Engineer: The target is a thioredoxin family protein from Bacteroidota, possibly just one domain of it: MRYFIPLLLGVVLCMSAAWRTDFAQAKTDAAKQHKYIILKFSGSDWCIPCIRMKKKIFDQEVFQQYAKEKLILVNADFPRQKKNMPAEDVIKANDALAEQYNKSGHFPLTLLLDAEGKILKTWDGYKDMTPEEFVKEIKGVLHE

The starting binder is a nanobody, numbered sequentially along its chain: EVQLVESGGGLVQAGGSLRLSCVASGIDFDYANMAWYRQPPGNERDWVATIMGGATNYADSVKGRFTVSRDNAKNTLYLQMNSLEPEDTATYYCWDIMSKIWGQGTLVTVSS

Predicted structure:
């Protein structure tokens, strides 16, 4: 039956690691879905506080449930090992994002953006906080 | 152990040029994300330039005058400073973003 194949594809696309690399499309989708964007800059194979923030906040159920409803998630990763480098077009896109949003190279850097890419909130570094506290800060900025 | 050693500072007249060097040891330099900062006398340390991945980025006050580059064979980060102004007077530091290690600094004095 053709109509349960789309359901299976939807489930696959909703995995907990739903961080994208396509910022231009993310802005389009955020506008269409009336969502906001979290853009994070990470060093996945070297940045200890980036790894801790992922584990302690971004992978947690509280954040994931909120993100599913309200956010489009974009990750600009800057790995150090050659084997971890993304495709060339992703590298160029991440370089362009760093030029626009992270010129001085802060890691981790996490931005809350509207659908036009306007910065609504910046988290520079990882301060020890719970996923509940992080979501509360987002809600405060969005007046929810 | 990561060590960063800056050199090339000195006294220069306004409008002049200097090239600073930062020799790195104890890191895998080929993909290092690095920056230049400067601390004017009596002031806080300010960001100057970053080399990260394939990109270079600059503070607005130095853009078009300063160029960051690297020589991976020599494990050396460079800052080429042109059209120097008295406001560029500072101690210049290189910074390894990954290890969060500073160099010792090199003094640049720009006379009017």
């Amino acid at each position: 039956m053709r109509y349960f194949i789309p359901l299976l594809l939807g489930v696959v696309l909703c995995m907990s690691a739903a961080w994208r690399t396509d910022f231009a499309q993310a802005k389009t989708d955020a506008a269409k879905q009336h969502k906001y964007i979290i853009l994070k800059f990470s060093g996945s194979d070297w940045c200890i506080p980036c790894i801790r923030m992922k584990k302690k906040i971004f992978d947690q159920e509280v954040f994931q449930q909120y993100a599913k409803e309200k956010l489009i998630l974009v990750n600009a990763d800057f790995p150090r090992q050659k084997k971890n480098m993304p495709a060339e077009d992703v590298i160029k896109a991440n370089d362009a994002l760093a030029e626009q949003y992270n010129k001085s190279g802060h890691f981790p850097l996490t931005l809350l953006l509207d659908a036009e890419g306007k910065i609504l909130k910046t988290w520079d570094g990882y301060k020890d906080m719970t996923p509940e506290e992080f979501v509360k800060e987002i809600k405060g900025v969005l007046h929810e | 152990e990561v060590q960063l050693v800056e050199s090339g500072g000195g006294l220069v007249q306004a409008g002049g040029s200097l090239r600073l060097s930062c020799v790195a040891s104890g890191i895998d330099f080929d993909y290092a994300n690095m920056a230049w900062y400067r601390q004017p006398p009596g002031n806080e340390r300010d960001w100057v330039a970053t080399i990260m991945g394939g990109a270079t980025n600059y503070a607005d006050s130095v853009k078009g005058r300063f160029t960051v580059s690297r020589d991976n064979a020599k494990n050396t980060l460079y800052l080429q400073m042109n059209s120097l102004e008295p406001e560029d007077t500072a101690t210049y530091y290189c910074w390894d973003i990954m290890s969060k290690i500073w160099g010792q600094g090199t003094l640049v004095t720009v006379s009017s």

Where does it sit?

Analyst: On a patch of target loops, including Trp46, Phe78 to Arg80 and Asn102 to Phe107, flanked by helical residues such as Asp95 and Glu99. All structures and outcomes here come from computer prediction, with nothing measured.

Engineer: Each round mutates the parent, the best design so far. The binder's CDR3 Lys100 has no steady target contact. Does glycine in its place hurt binding?

Analyst: No, predicted binding is essentially unchanged. Glycine makes no steady contact either, and the parent stays.

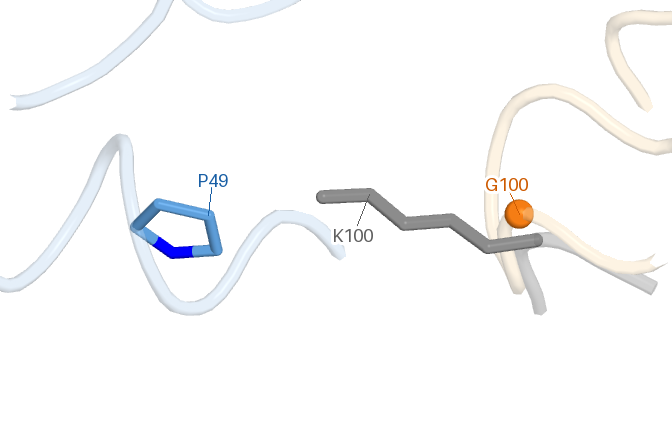
Glycine in place of Lys100 near target Pro49, with the old side chain gray, the new orange and target residues blue. Each close-up shows one of several predicted models, with close polar atoms joined by dashes; the text counts only contacts that most of the models share.

Engineer: In CDR2, Asn57 rests against the target's Lys103. What does aspartate in its place do to affinity?

Analyst: It sharply reduces predicted affinity, and no reliable pose emerges. Despite the nearby lysine, the target's Glu99 may repel the new charge.

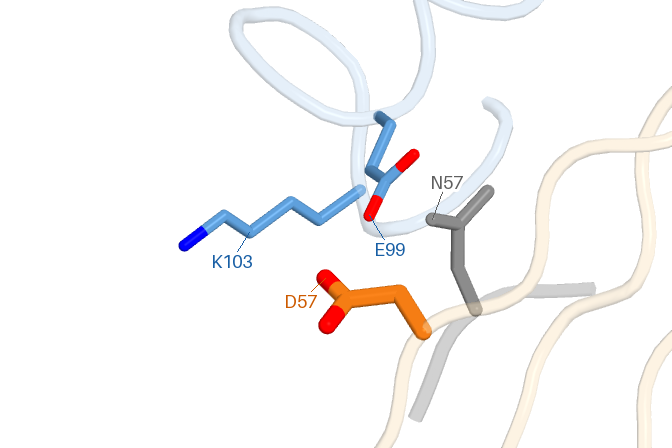
Aspartate in place of Asn57, with target Glu99 and Lys103.

Engineer: A colleague thinks glycine in place of Asn57 binds more poorly than the parent. Is that true?

Analyst: No, it is predicted to bind more strongly, and becomes the parent. Glycine only grazes Lys103, but the binder's Ala55 now meets target Glu99, and Thr56 forms a backbone hydrogen bond with that glutamate. Shedding the polar side chain may let CDR2 settle against the helix.

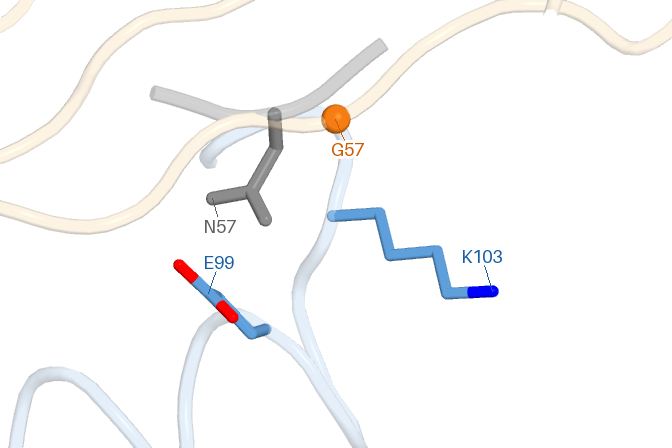
Glycine in place of Asn57, with target Glu99 and Lys103.

Engineer: CDR2's Met52 lies against target Phe78, Gly105 and Phe107. How does arginine in its place affect the favourability of binding?

Analyst: It goes far down in the prediction, leaving no trustworthy pose. Burying a charge in this largely nonpolar spot is probably costly.

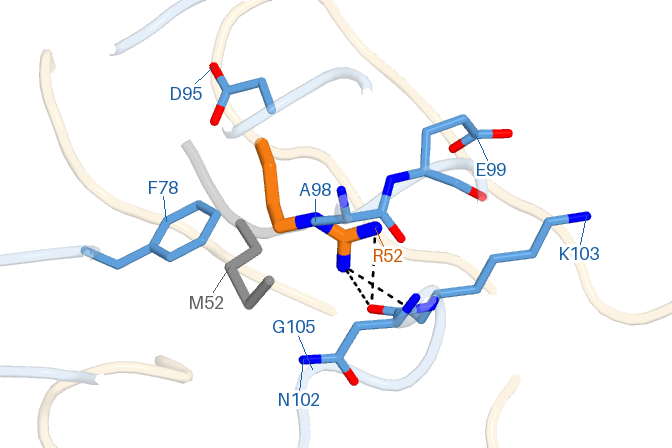
Arginine in place of Met52, with target residues including Phe78, Asn102 and Gly105.

Engineer: CDR3's Ile97 contacts target Gly105 and Phe107. Say what proline in its place does to the interaction.

Analyst: It greatly loosens the modelled interaction, and the pose becomes uncertain. Proline may bend the backbone and lose isoleucine's close fit.

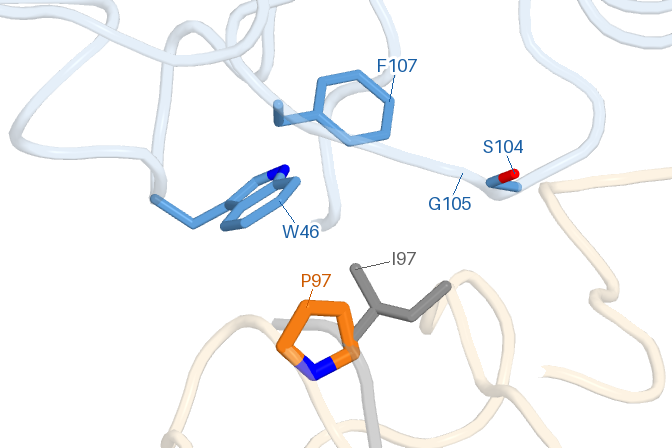
Proline in place of Ile97, with target Trp46, Ser104, Gly105 and Phe107.

Engineer: The parent's Gly57 just brushes target Lys103. Does glutamine in its place hurt binding?

Analyst: Yes, predicted binding suffers badly, with no convincing pose. A flexible polar chain may lose its water here without finding a good partner.

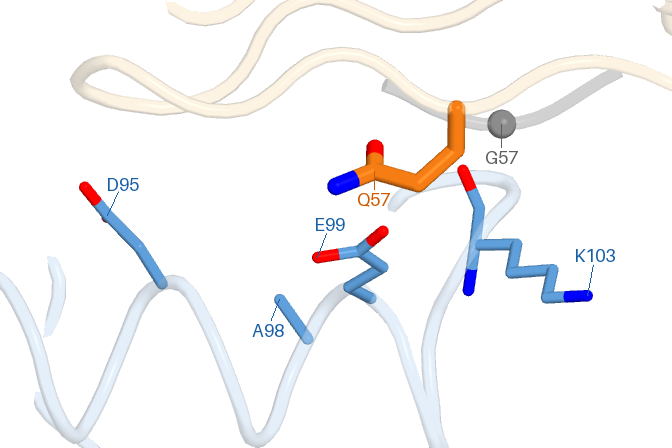
Glutamine in place of Gly57, with target Asp95, Ala98, Glu99 and Lys103.

Engineer: In CDR1, Tyr31 leans on target Lys82 and Met85. What does glycine in its place do to affinity?

Analyst: Expected affinity falls steeply, and the binder has no dependable placement. The ring's cover over those long side chains likely anchors this edge.

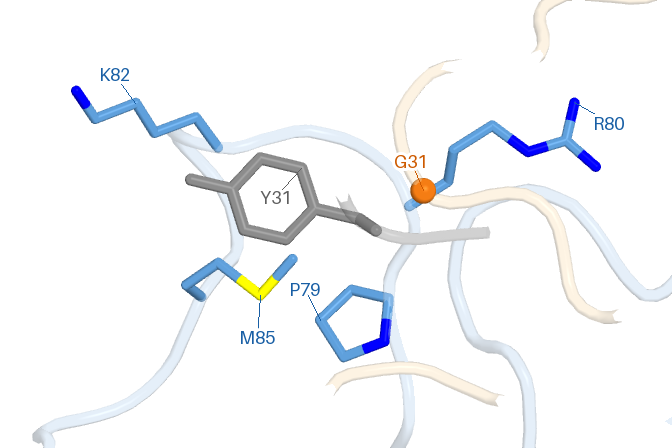
Glycine in place of Tyr31, with target Pro79, Arg80, Lys82 and Met85.

Engineer: CDR2's Gly54 makes a backbone hydrogen bond to target Asp95. Does tyrosine in its place bind more poorly, as my colleague thinks?

Analyst: Yes, the prediction is weaker. Tyrosine holds no steady contact, so the bond is gone. The turn may need a backbone shape that glycine adopts most easily.

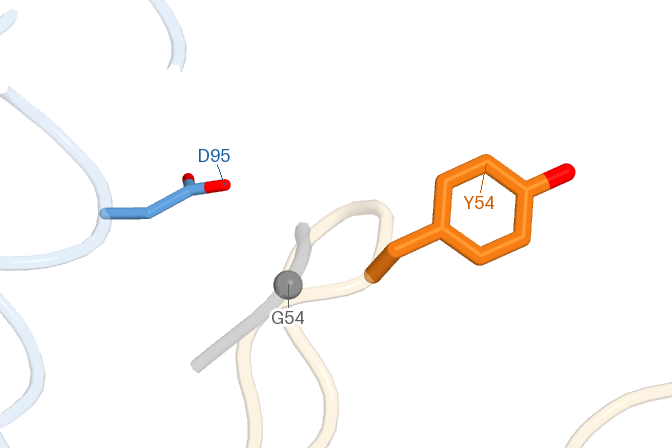
Tyrosine in place of Gly54, with target Asp95.

Engineer: CDR3's Met98 sits against target Trp46 and Arg80. How does arginine in its place affect the favourability of binding?

Analyst: Computed favourability drops heavily, and no pose is credible. Repulsion from Arg80 is a plausible cause.

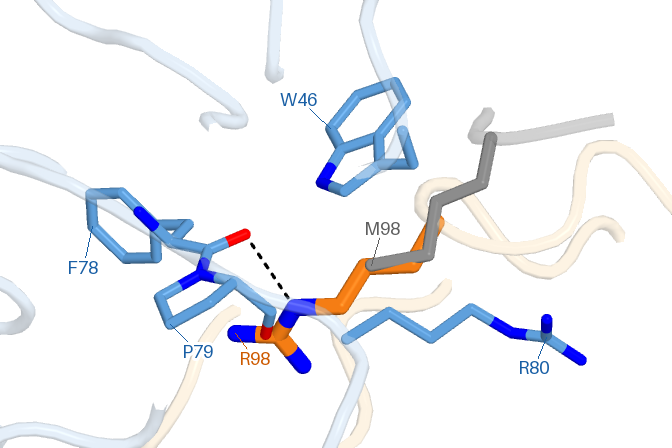
Arginine in place of Met98, with target Trp46, Phe78, Pro79 and Arg80.

Engineer: CDR2's Thr50 touches target Ser104 and hydrogen bonds to its backbone. Say what asparagine in its place does to the interaction.

Analyst: The predicted interaction is much looser, without a reliable pose. Asparagine can also hydrogen bond, but its longer reach probably mismatches this close approach.

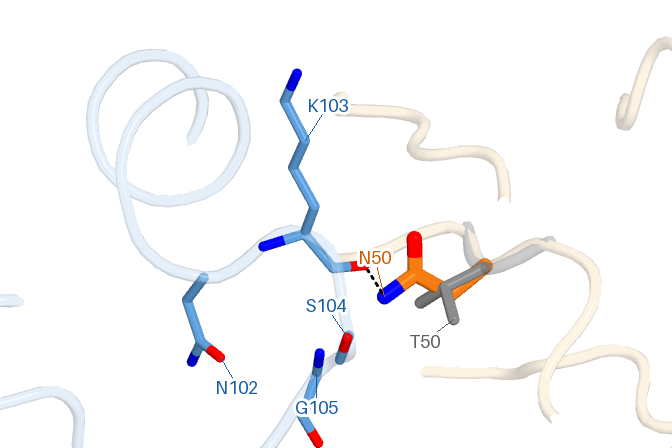
Asparagine in place of Thr50, with target Asn102 to Gly105.

Engineer: CDR1's Asp28 has no lasting target contact. Does tyrosine in its place hurt binding?

Analyst: No, modelled binding is about the same. The ring finds no steady partner either, so the parent keeps aspartate.

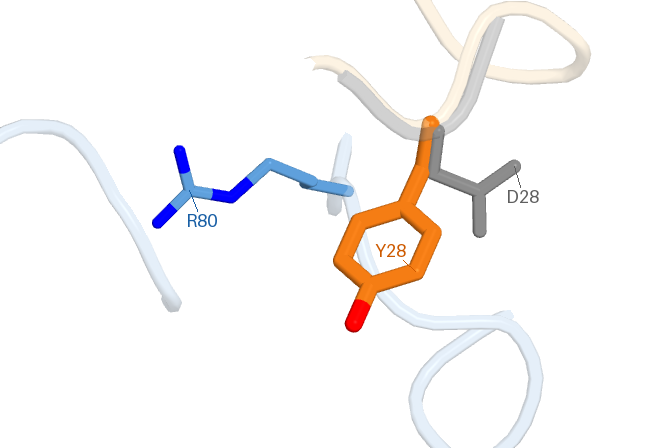
Tyrosine in place of Asp28, with target Arg80.

Engineer: Back to Gly57, at the fringe of target Lys103. What does lysine in its place do to affinity?

Analyst: It greatly reduces predicted affinity, and the pose is unresolved. Lys103 may repel it, though neutral glutamine also fares poorly, so charge is unlikely to be the whole explanation.

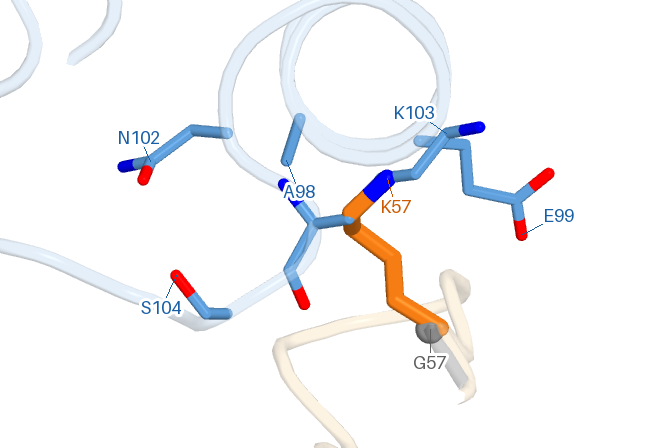
Lysine in place of Gly57, laid onto the parent's pose, with target residues including Glu99 and Lys103.

Engineer: And tyrosine in place of Gly57? My colleague suspects it binds more poorly than the parent.

Analyst: No, predicted binding is comparable, and glycine stays. Tyrosine lies against target Ala98, Glu99 and Lys103 and hydrogen bonds to Asp95's backbone. However, the binder's Ala55 and Thr56 lose Glu99, and Thr50's bond shifts from the backbone of Ser104 to that of Lys103. Gains and losses seem to cancel, so size alone does not decide this position.

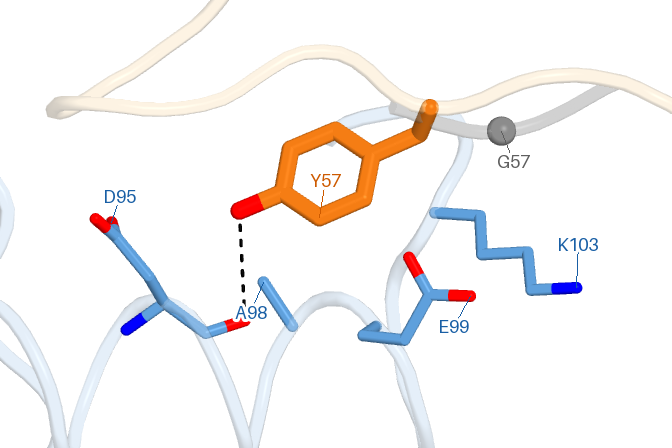
Tyrosine in place of Gly57, with target Asp95, Ala98, Glu99 and Lys103.

Engineer: Met98 still rests on target Trp46 and Arg80. How does serine in its place affect the favourability of binding?

Analyst: It goes up in the prediction, making this the parent. Serine keeps both contacts and adds a hydrogen bond to Arg80. The binder's Tyr31 also reaches Arg80, and Ile97 meets Trp46. A small, neutral hydroxyl seems to suit the target's arginine while letting neighbours close in.

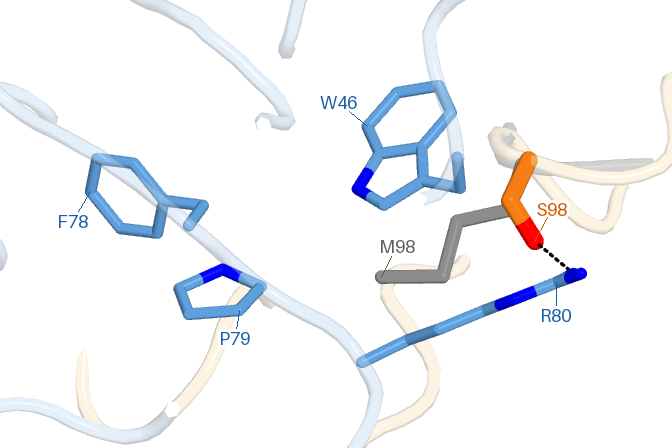
Serine in place of Met98, with target Trp46, Phe78, Pro79 and Arg80.

Engineer: CDR1's Asn33 only skims target Trp46 and Phe78. Say what proline in its place does to the interaction.

Analyst: It tightens the modelled interaction and is carried forward. Proline sits against Trp46, and the binder's Met52 gains target Ala98 and Asn102, although Ile97 loses Trp46 and Phe107. The nonpolar ring probably matches tryptophan better than an amide does.

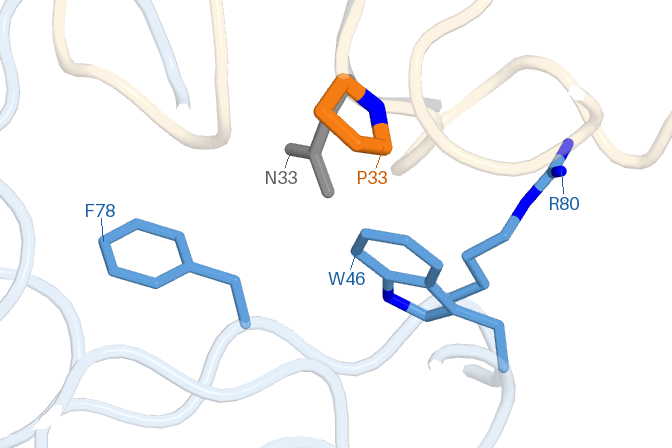
Proline in place of Asn33, with target Trp46, Phe78 and Arg80.

Engineer: Ile97 now touches only target Gly105. Does histidine in its place hurt binding?

Analyst: Yes, predicted binding is far weaker. Histidine contacts Trp46 and Gly105 and even hydrogen bonds to Gly105's backbone, so the contacts do not explain the loss.

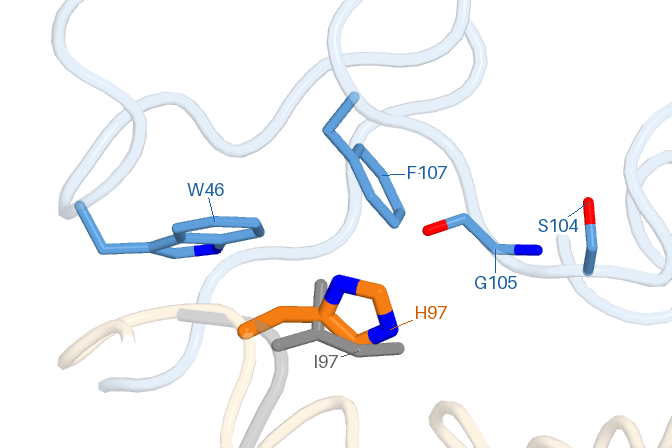
Histidine in place of Ile97, with target Trp46, Ser104, Gly105 and Phe107.

Engineer: Gly54 retains its backbone bond to target Asp95. What does leucine in its place do to affinity?

Analyst: It reduces expected affinity. Leucine hardly reaches Asp95, the binder's Met52 loses Ala98 and Asn102, and Thr56 loses its bond to Glu99. As with tyrosine, a bulky residue seems to unsettle the turn.

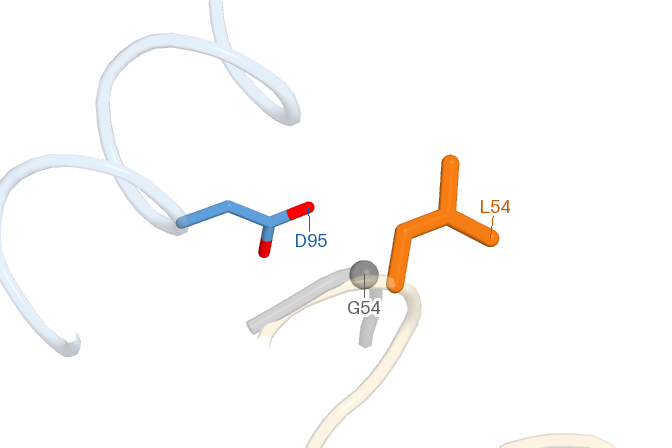
Leucine in place of Gly54, with target Asp95.

Engineer: Which design comes out best?

Analyst: The one with glycine in place of Asn57, serine in place of Met98 and proline in place of Asn33: EVQLVESGGGLVQAGGSLRLSCVASGIDFDYAPMAWYRQPPGNERDWVATIMGGATGYADSVKGRFTVSRDNAKNTLYLQMNSLEPEDTATYYCWDISSKIWGQGTLVTVSS

It is predicted to bind far better than the start, with a confidently modelled interface. That interface also includes a salt bridge from the binder's Asp96 and a backbone hydrogen bond from its Asp28, both to target Arg80.

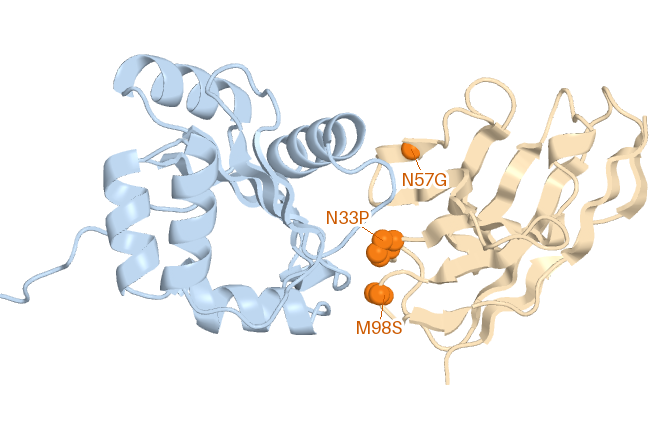
The final complex, target pale blue and binder pale orange, with side chains that differ from the start as orange spheres.

Engineer: So what does this target want from a binder?

Analyst: The predictions favor nonpolar cover at the centre: Met52 against the target's phenylalanines, Pro33 against Trp46 and Ile97 against Gly105. Around that, they favor Tyr31's ring over Arg80, Lys82 and Met85, with short hydroxyl side chains at Thr50 and Ser98 bonding to Ser104 and Arg80.

Along the target's Asp95 and Glu99, they favor backbone bonds from CDR2, with glycine at binder position 54 and glycine or tyrosine at 57. Binder positions 28 and 100 tolerate the mutations tried, without gain.

On the binder, they argue against arginine at 52 or 98, aspartate, glutamine or lysine at 57, bulk at 54, asparagine at 50, proline or histidine at 97, and stripping the ring from 31.